Target, ADP-ribosylation factor: MGLNFTKLFSRLFAKKEMRILMVGLDAAGKTTILYKLKLGEIVTTIPTIGFNVETVEYKNISFTVWDVGGQDKIRPLWRHYFQNTQGLIFVVDSNDRDRVVEARDELHRMLNEDELRDAVLLVFANKQDLPNAMNAAEITDKLGLHSLRQRHWYIQSTCATSGEGLYEGLDWLSNNIATKVNNLNIPF

Starting minibinder, 63 residues: MKEFEEMTEEEQIEELERLFKKLLELMDENGEIIFMVIHDRPVDKEDLIKLYKVIESQLKKYQ

Predicted structure:
């Protein structure tokens, strides 16, 4: 049973003018997910991508991936991107009980950005392959997801290195941002 | 005039903001899909120069 992102990316591209933002604490697995999406390969070790922008082409579909730093003086720059963002992906390390409260605080800080009020939320509860990882129900509780008002959200258990759960999560995202876009069913 | 690398950090951030806003407008007009990953880490001057070169390169697509 393999991953098939071609259908998902084709559906996302059909909606043109899409902005998707991925955030989460360092080491939660953002770089691994990004690499998997860009290359369609499983990578167990990825060099830290410090500050890169790449155009990725896959089956005549092109999109630009921005992998950037986000602290302090540069944040006003990124708020221009937050405007019109339709999907927010929050990646959390399910095995890191020591930092799960910090992750909750970061999530709610992002959700309080006025420019992100219309974005649907996808949470990747990553690193589920680890034996002591918190399950999705525990992460839901620890992140306070049930307290969110007027926010469409979904939590998906993932193992980014194997790719498990990524398709299901992205499928939810693509289906839930569709309500804002005039679209046609596009055969593939 | 002044090269980007010769600017103060404040000037660099202002110029980046101007260019990035311009790029976002062009990408929207052309139906481009943007997927951004933001890391929780500091940004130094070398990073600002790299970002400038990236934005400038992307802007050239719309000459």
């Amino acid at each position: 049973m393999g991953l098939n992102f071609t259908k998902l990316f084709s559906r996302l591209f059909a909606k043109k003018e899409m902005r998707i933002l991925m955030v989460g604490l360092d080491a939660a697995g953002k770089t691994t997910i990004l690499y998997k999406l860009k290359l369609g390969e499983i990578v167990t070790t990825i060099p830290t991508i410090g500050f890169n922008v790449e155009t990725v082409e896959y089956k005549n579909i092109s999109f630009t991936v921005w992998d950037v730093g986000g602290q302090d003086k540069i944040r006003p720059l990124w708020r221009h991107y937050f405007q019109n963002t339709q999907g927010l992906i929050f990646v959390v390390d399910s095995n890191d009980r020591d930092r799960v409260v910090e992750a909750r605080d970061e999530l709610h800080r992002m959700l309080n950005e006025d420019e992100l009020r219309d974005a649907v939320l996808l949470v990747f509860a990553n690193k589920q392959d680890l034996p002591n990882a918190m399950n999705a129900a525990e992460i839901t509780d620890k992140l306070g997801l049930h307290s969110l008002r007027q926010r469409h959200w979904y939590i998906q258990s993932t193992c980014a290195t194997s790719g498990e759960g990524l398709y299901e999560g992205l499928d939810w995202l693509s289906n839930n941002i569709a309500t804002k876009v005039n679209n046609l069913n596009i055969p593939f | 005039m002044k090269e980007f690398e010769e600017m103060t950090e404040e000037e660099q951030i202002e110029e980046l903001e101007r260019l990035f806003k311009k790029l976002l407008e062009l990408m929207d007009e052309n139906g481009e899909i943007i997927f951004m990953v933001i890391h929780d880490r500091p940004v130094d001057k070398e990073d600002l120069i790299k970002l400038y070169k990236v934005i400038e390169s992307q802007l050239k697509k719309y000459q």

The site combines target strands around Ile20–Met22 and Thr64–Val68 with a helical patch bearing Leu77, Trp78, His80 and Tyr81. The binder lays one strand between the target's strands and brings two helices against the neighboring surface. All structures and binding effects here are computed predictions, not experimental measurements. Each variant carries substitutions in the binder and is compared with the template, the best design so far.

F20M with H39F is predicted to weaken binding greatly. In the template, the binder's Phe20, in the first helix, rests against target Trp66, Leu77, Trp78 and Tyr81, while its strand residue His39 hydrogen-bonds to target Asp67. Methionine gives up an aromatic ring, and phenylalanine cannot make that side-chain bond. The variant has no reliable pose, and either change could be responsible.

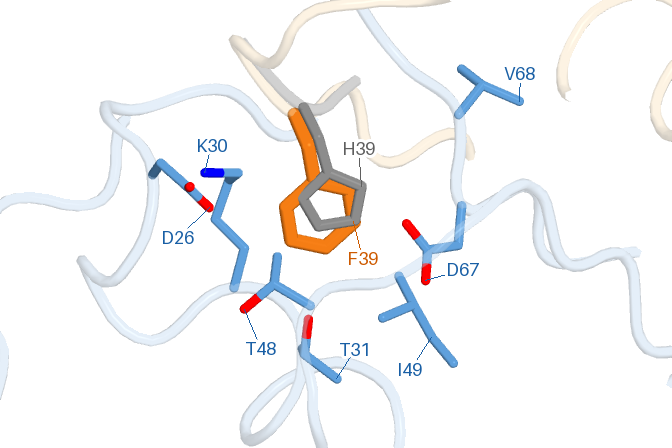
H39F near target Lys30 and Asp67, with the old side chain gray, the new one orange and target residues blue. Each close-up shows one of several predicted models, with close polar atoms joined by dashes; the text goes by what most predictions agree on, which may be fewer bonds.

The variant with L16K, D28S and L51F is a much poorer predicted binder. The binder's Leu16 had grazed target Ile74 and Leu77, its Asp28 had formed a salt bridge with target Arg19, and its Leu51, in the second helix, had met target Phe51 and Trp78. The model cannot place this variant with confidence; a charge near nonpolar residues, a lost ion pair and crowding are all possible causes.

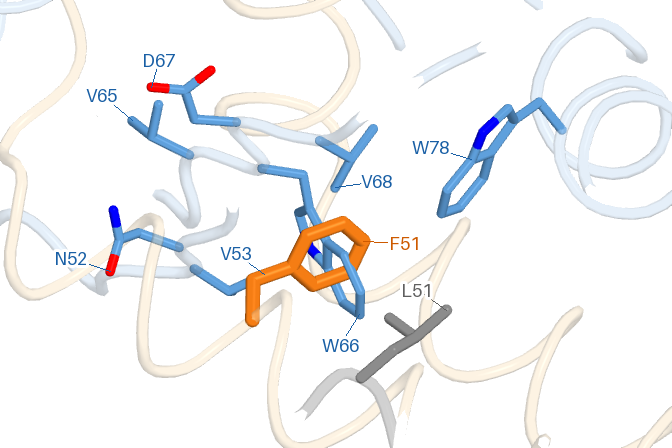
L51F laid onto the template's pose, near target Val53, Trp66 and Trp78.

Predicted affinity decreases with D28T, E32Q and V37K. Threonine cannot keep the salt bridge to target Arg19, and the binder's loop residue Glu32 had only marginal contacts. Its strand residue Val37 had nestled against target Met22, Lys30 and Leu34, a mostly nonpolar spot with a positive charge that probably suits lysine poorly. No dependable pose is available to check this.

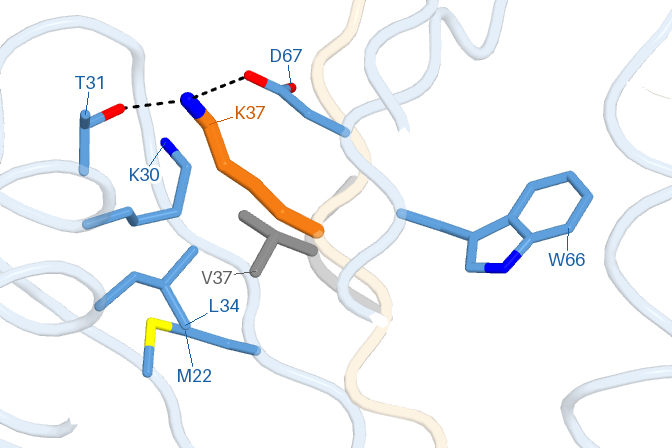
V37K beside target Met22, Lys30 and Leu34.

Together, K21R, M27A and G31E are predicted to diminish binding sharply. The binder's Lys21 had leaned on target His80 and its Met27 on target Thr64, while its loop residue Gly31 only brushed target Lys16. Alanine removes packing surface, and glutamate may resist a backbone shape that glycine allows. The binding mode is uncertain, so both explanations are tentative.

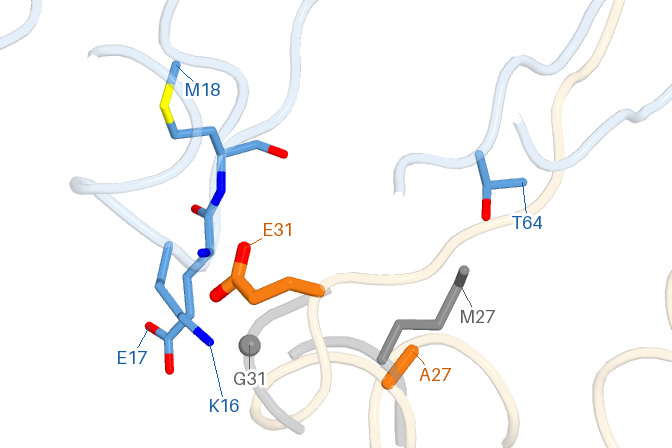
G31E and M27A laid onto the template's pose, near target Lys16, Glu17, Met18 and Thr64.

A variant combining E9K, L16D and I33V is predicted to bind far worse. The binder's Glu9 had paired with target Lys73, which lysine would be expected to repel. Aspartate at 16 brings a charge near target Ile74 and Leu77, and valine shortens the loop side chain that lay against target Phe13 and Phe63. No trustworthy pose emerges, and the effects cannot be separated.

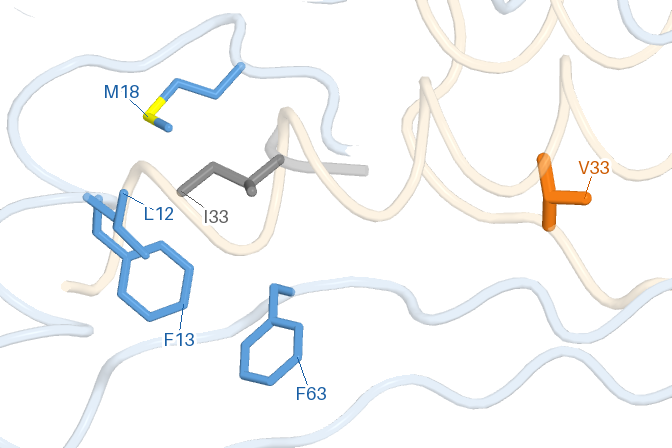
I33V laid onto the template's pose, beside target Phe13 and Phe63.

E17D with M36L leaves predicted affinity about the same. The binder's Asp17 still hydrogen-bonds to target His80, though it no longer reaches target Leu77. In the binder's strand, Leu36 keeps methionine's backbone bonds and its packing against target Leu21, Trp66, Val68, Trp78 and Tyr81. This pocket appears to accept either nonpolar side chain. The starting design remains the template.

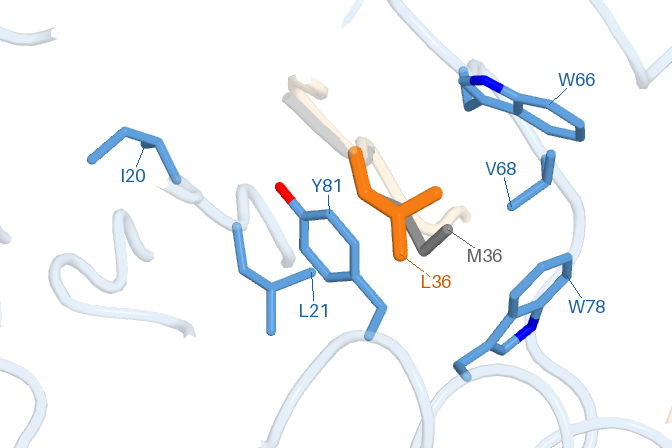
M36L among target Leu21, Trp66, Val68, Trp78 and Tyr81.

I33P is predicted to strengthen binding. Like isoleucine, the binder's Pro33 lies against target Phe13 and Phe63 and makes a backbone hydrogen bond with target Thr64. Elsewhere, binder Gln58 gains contact with target Trp66. The local contacts do not explain the improvement, but proline may stiffen the loop just ahead of the strand. This variant becomes the template.

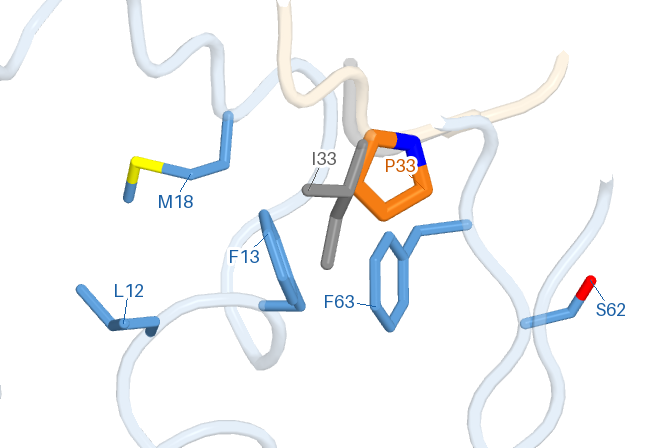
I33P next to target Phe13, Met18 and Phe63.

With I38L, predicted binding is essentially unchanged. This binder strand position trades contact with target Leu21 for target Val68, keeping target Trp78 and Phe82 and the backbone bond to target Met22. Binder Leu16 and Glu17 slip off target Leu77, and binder Arg41 loses a hydrogen bond to the backbone of target Gly50. The two isomers seem to fit comparably, and the template keeps isoleucine.

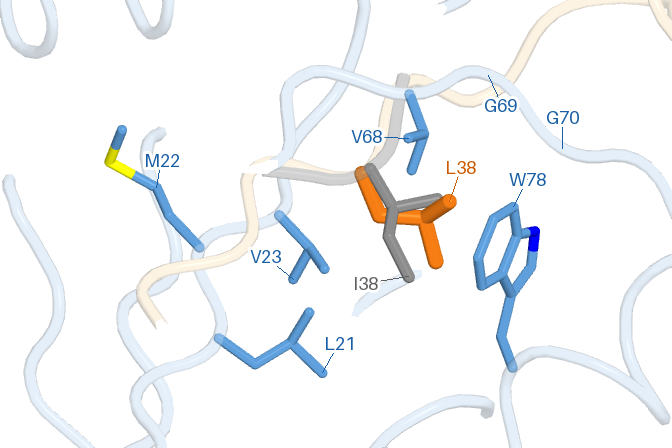
I38L near target Leu21, Met22, Val68 and Trp78.

The variant with I13L and V54L is a better predicted binder. Binder position 13 touches target Lys73 with either side chain. In the second helix, the binder's Leu54 retains target Val53 and Trp66 and exchanges target Ile46 for Phe51 and Asn52. Its longer reach may fill this surface better, even though binder Leu16 and Glu17 leave target Leu77. Neither substitution is isolated, and both are carried forward.

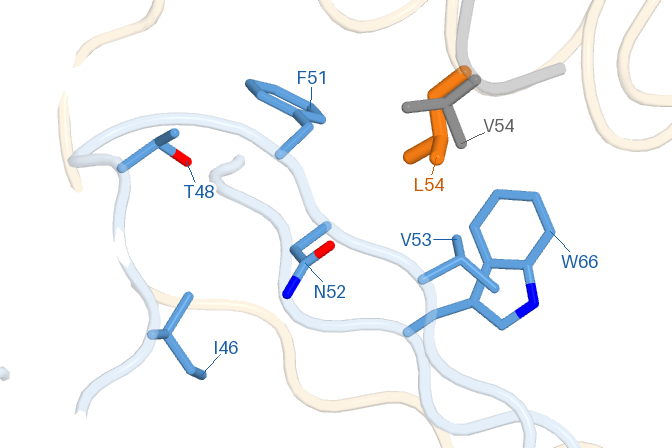
V54L near target Ile46, Phe51, Asn52, Val53 and Trp66.

Predicted affinity decreases steeply with D28N, M36L and V43F. The binder's neutral Asn28 loses the salt bridge and hardly reaches target Arg19. Its loop residue Phe43 still meets target Phe51 and Ile74 but lacks valine's backbone hydrogen bond to target Lys73, and binder Leu51 separates from target Phe51. Binder Leu36 keeps most of its pocket and was tolerated earlier, so the other two substitutions are likelier causes.

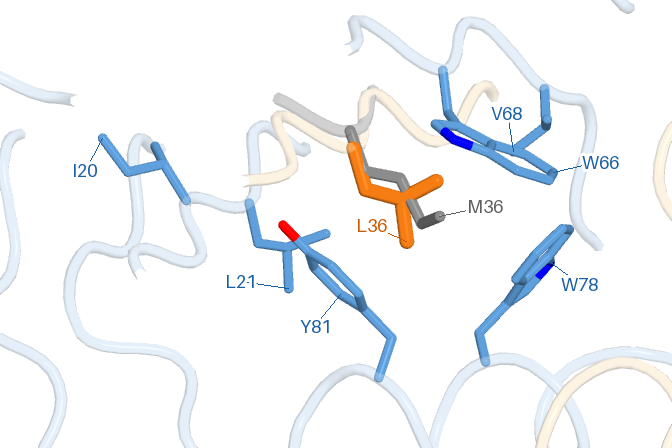
M36L with target Ile20, Leu21, Trp66, Trp78 and Tyr81.

G31E with I34K is predicted to weaken binding severely. At the start of the binder's strand, Ile34 had formed backbone bonds with target Met18 and Ile20 and rested on target Trp66 and Tyr81. Neither new residue holds a consistent target contact, and binder Leu54 and Gln58 also leave target Trp66, suggesting a shifted binding mode. Both variants containing G31E fare badly, which casts suspicion on it without isolating it.

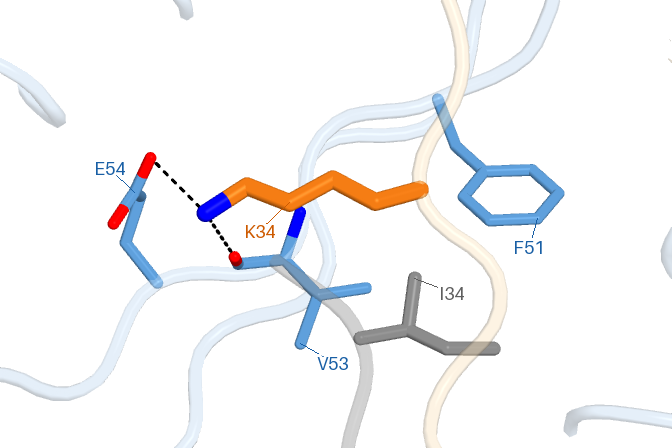
I34K, with the old binder laid onto the new pose, near target Phe51, Val53 and Glu54.

P33I, which restores the starting residue, is predicted to diminish binding. Isoleucine makes the same contacts with target Phe13, Phe63 and Thr64. Binder Leu24 loses target Arg19, while binder Met36, Arg41 and Val43 gain contacts. Again the contacts give no clear explanation, but proline is now favored in two backgrounds, consistent with a benefit from a rigid loop. The template keeps Pro33.

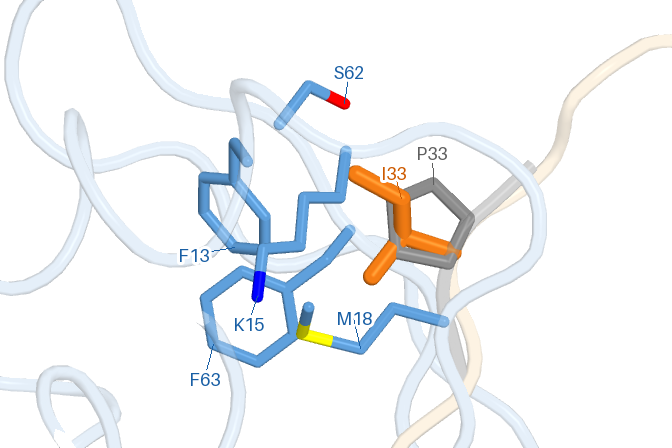
P33I beside target Phe13, Met18 and Phe63.

The H39D variant is predicted to bind worse. The binder's Asp39 preserves the backbone bonds to target Val68 and Gly70 and gains a salt bridge with target Lys30. However, histidine's hydrogen bond to target Asp67 disappears, and binder Leu54 loses target Trp66. The new ion pair apparently does not make up for these losses, perhaps because it puts a second carboxylate near target Asp67.

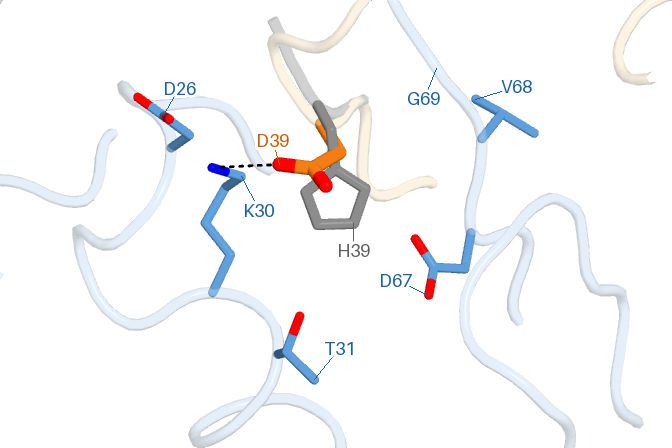
H39D near target Asp26, Lys30 and Asp67.

L13I, I34K and I38L together are predicted to boost binding. The binder's Ile13 still touches target Lys73. Its Lys34 keeps the backbone bonds to target Met18 and Ile20 and packs against target Tyr81 and Arg19, despite sharing the arginine's charge. Its Leu38 exchanges target Leu21 and Val68 for Val23, and binder Glu17 regains target Leu77. No single substitution can be credited, but lysine at 34 is evidently tolerable, which points further to G31E in the earlier pair. This variant becomes the template.

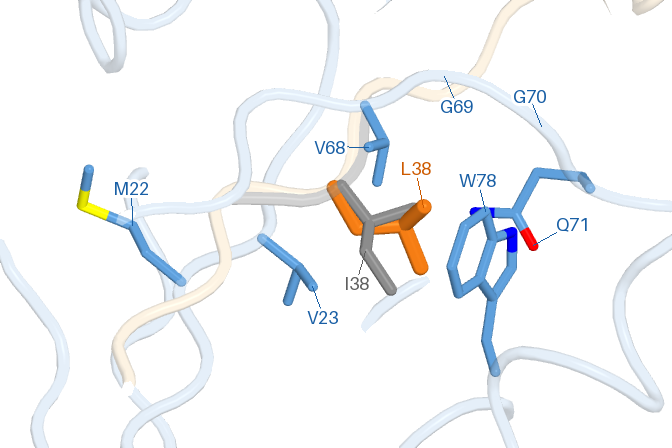
I38L near target Met22, Val23, Val68 and Trp78.

F35G gives a far poorer predicted binder. In the binder's strand, Phe35 had packed among target Ile20, Met22, Phe63 and Ile89, its backbone bonded to target Thr64 and Trp66. The variant finds no convincing pose. Glycine probably both empties this hydrophobic pocket and loosens the strand.

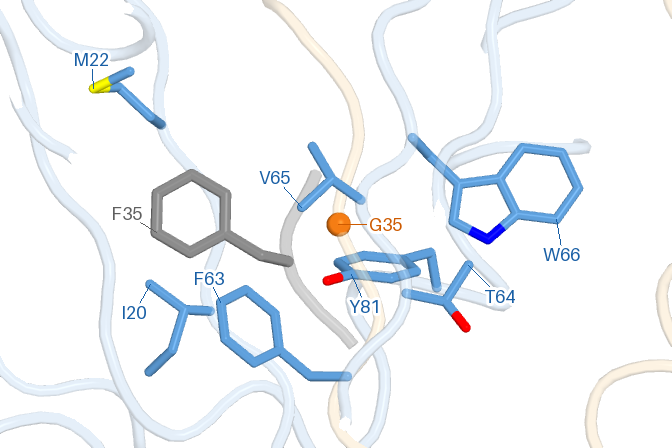
F35G laid onto the template's pose, near target Ile20, Met22 and Phe63.

With F20L, F35L and D44E, predicted affinity decreases greatly. The binder's loop residue Asp44 had no lasting target contact, whereas its Phe20 filled the patch around target Trp66 and Tyr81 and its Phe35 the pocket by target Phe63. No reliable pose results. Leucine may be too small or the wrong shape at one or both aromatic positions.

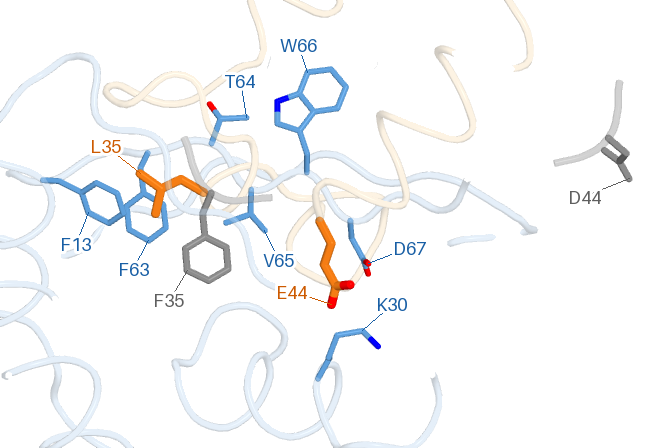
F35L and D44E laid onto the template's pose, with target Phe13, Lys30, Phe63 and Trp66.

L24D is predicted to weaken binding by a wide margin. In the first helix, the binder's Leu24 had covered target Arg19, His80 and Tyr81. Aspartate forms a salt bridge with target Arg19 and still touches His80, but leaves Tyr81. Binder Glu17 also loses target His80, and binder Phe20 loses target Leu77. Nonpolar packing here seems to anchor the helix better than an added ion pair does.

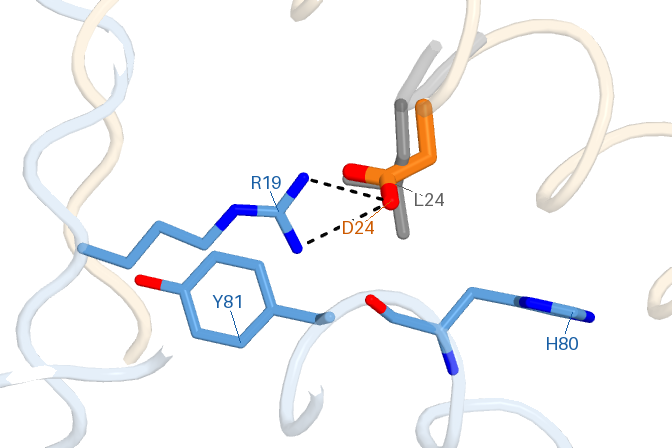
L24D beside target Arg19, His80 and Tyr81.

The best design overall is the template produced by L13I, I34K and I38L. It differs from the start by I33P, I34K, I38L and V54L, is predicted to bind far better, and has a confidently modelled interface.

Final design: MKEFEEMTEEEQIEELERLFKKLLELMDENGEPKFMVLHDRPVDKEDLIKLYKLIESQLKKYQ

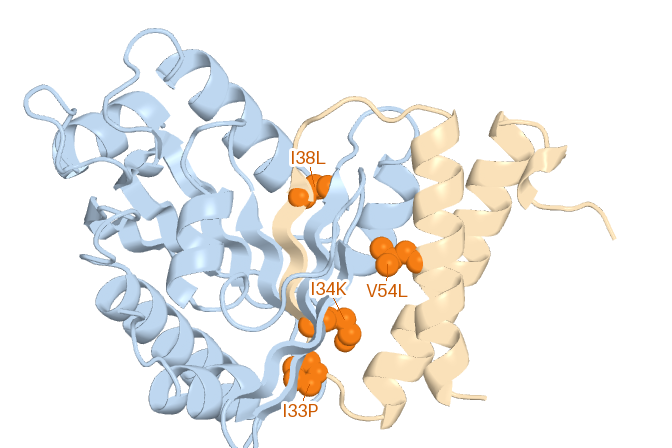
The whole final complex, with the target pale blue, the binder pale orange and the side chains that differ from the start as orange spheres.

Against this target, the predictions favor a binder strand whose backbone pairs with target Met18–Met22 on one side and Thr64–Gly70 on the other. They favor proline at binder position 33, phenylalanine at 35 and histidine at 39, facing target Asp67. Medium-sized nonpolar residues suit the positions between: methionine or leucine at 36, valine at 37, and isoleucine or leucine at 38. Position 34 can take isoleucine or lysine.

On the binder's helices, the favored designs cover the target's Trp66, Trp78 and Tyr81 with Phe20, Leu24, Leu51 and Leu54, and keep acidic residues at 9, 17 and 28 opposite target Lys73, His80 and Arg19. Of these, only position 24 is tested alone. The predictions argue most directly against removing the side chain at 35 and against aspartate at 24 or 39, even though it gains a salt bridge at both. Glutamate at 31, lysine at 37 and the loss of the ring at 20 or the charge at 28 also look unfavorable, though only in combination with other substitutions.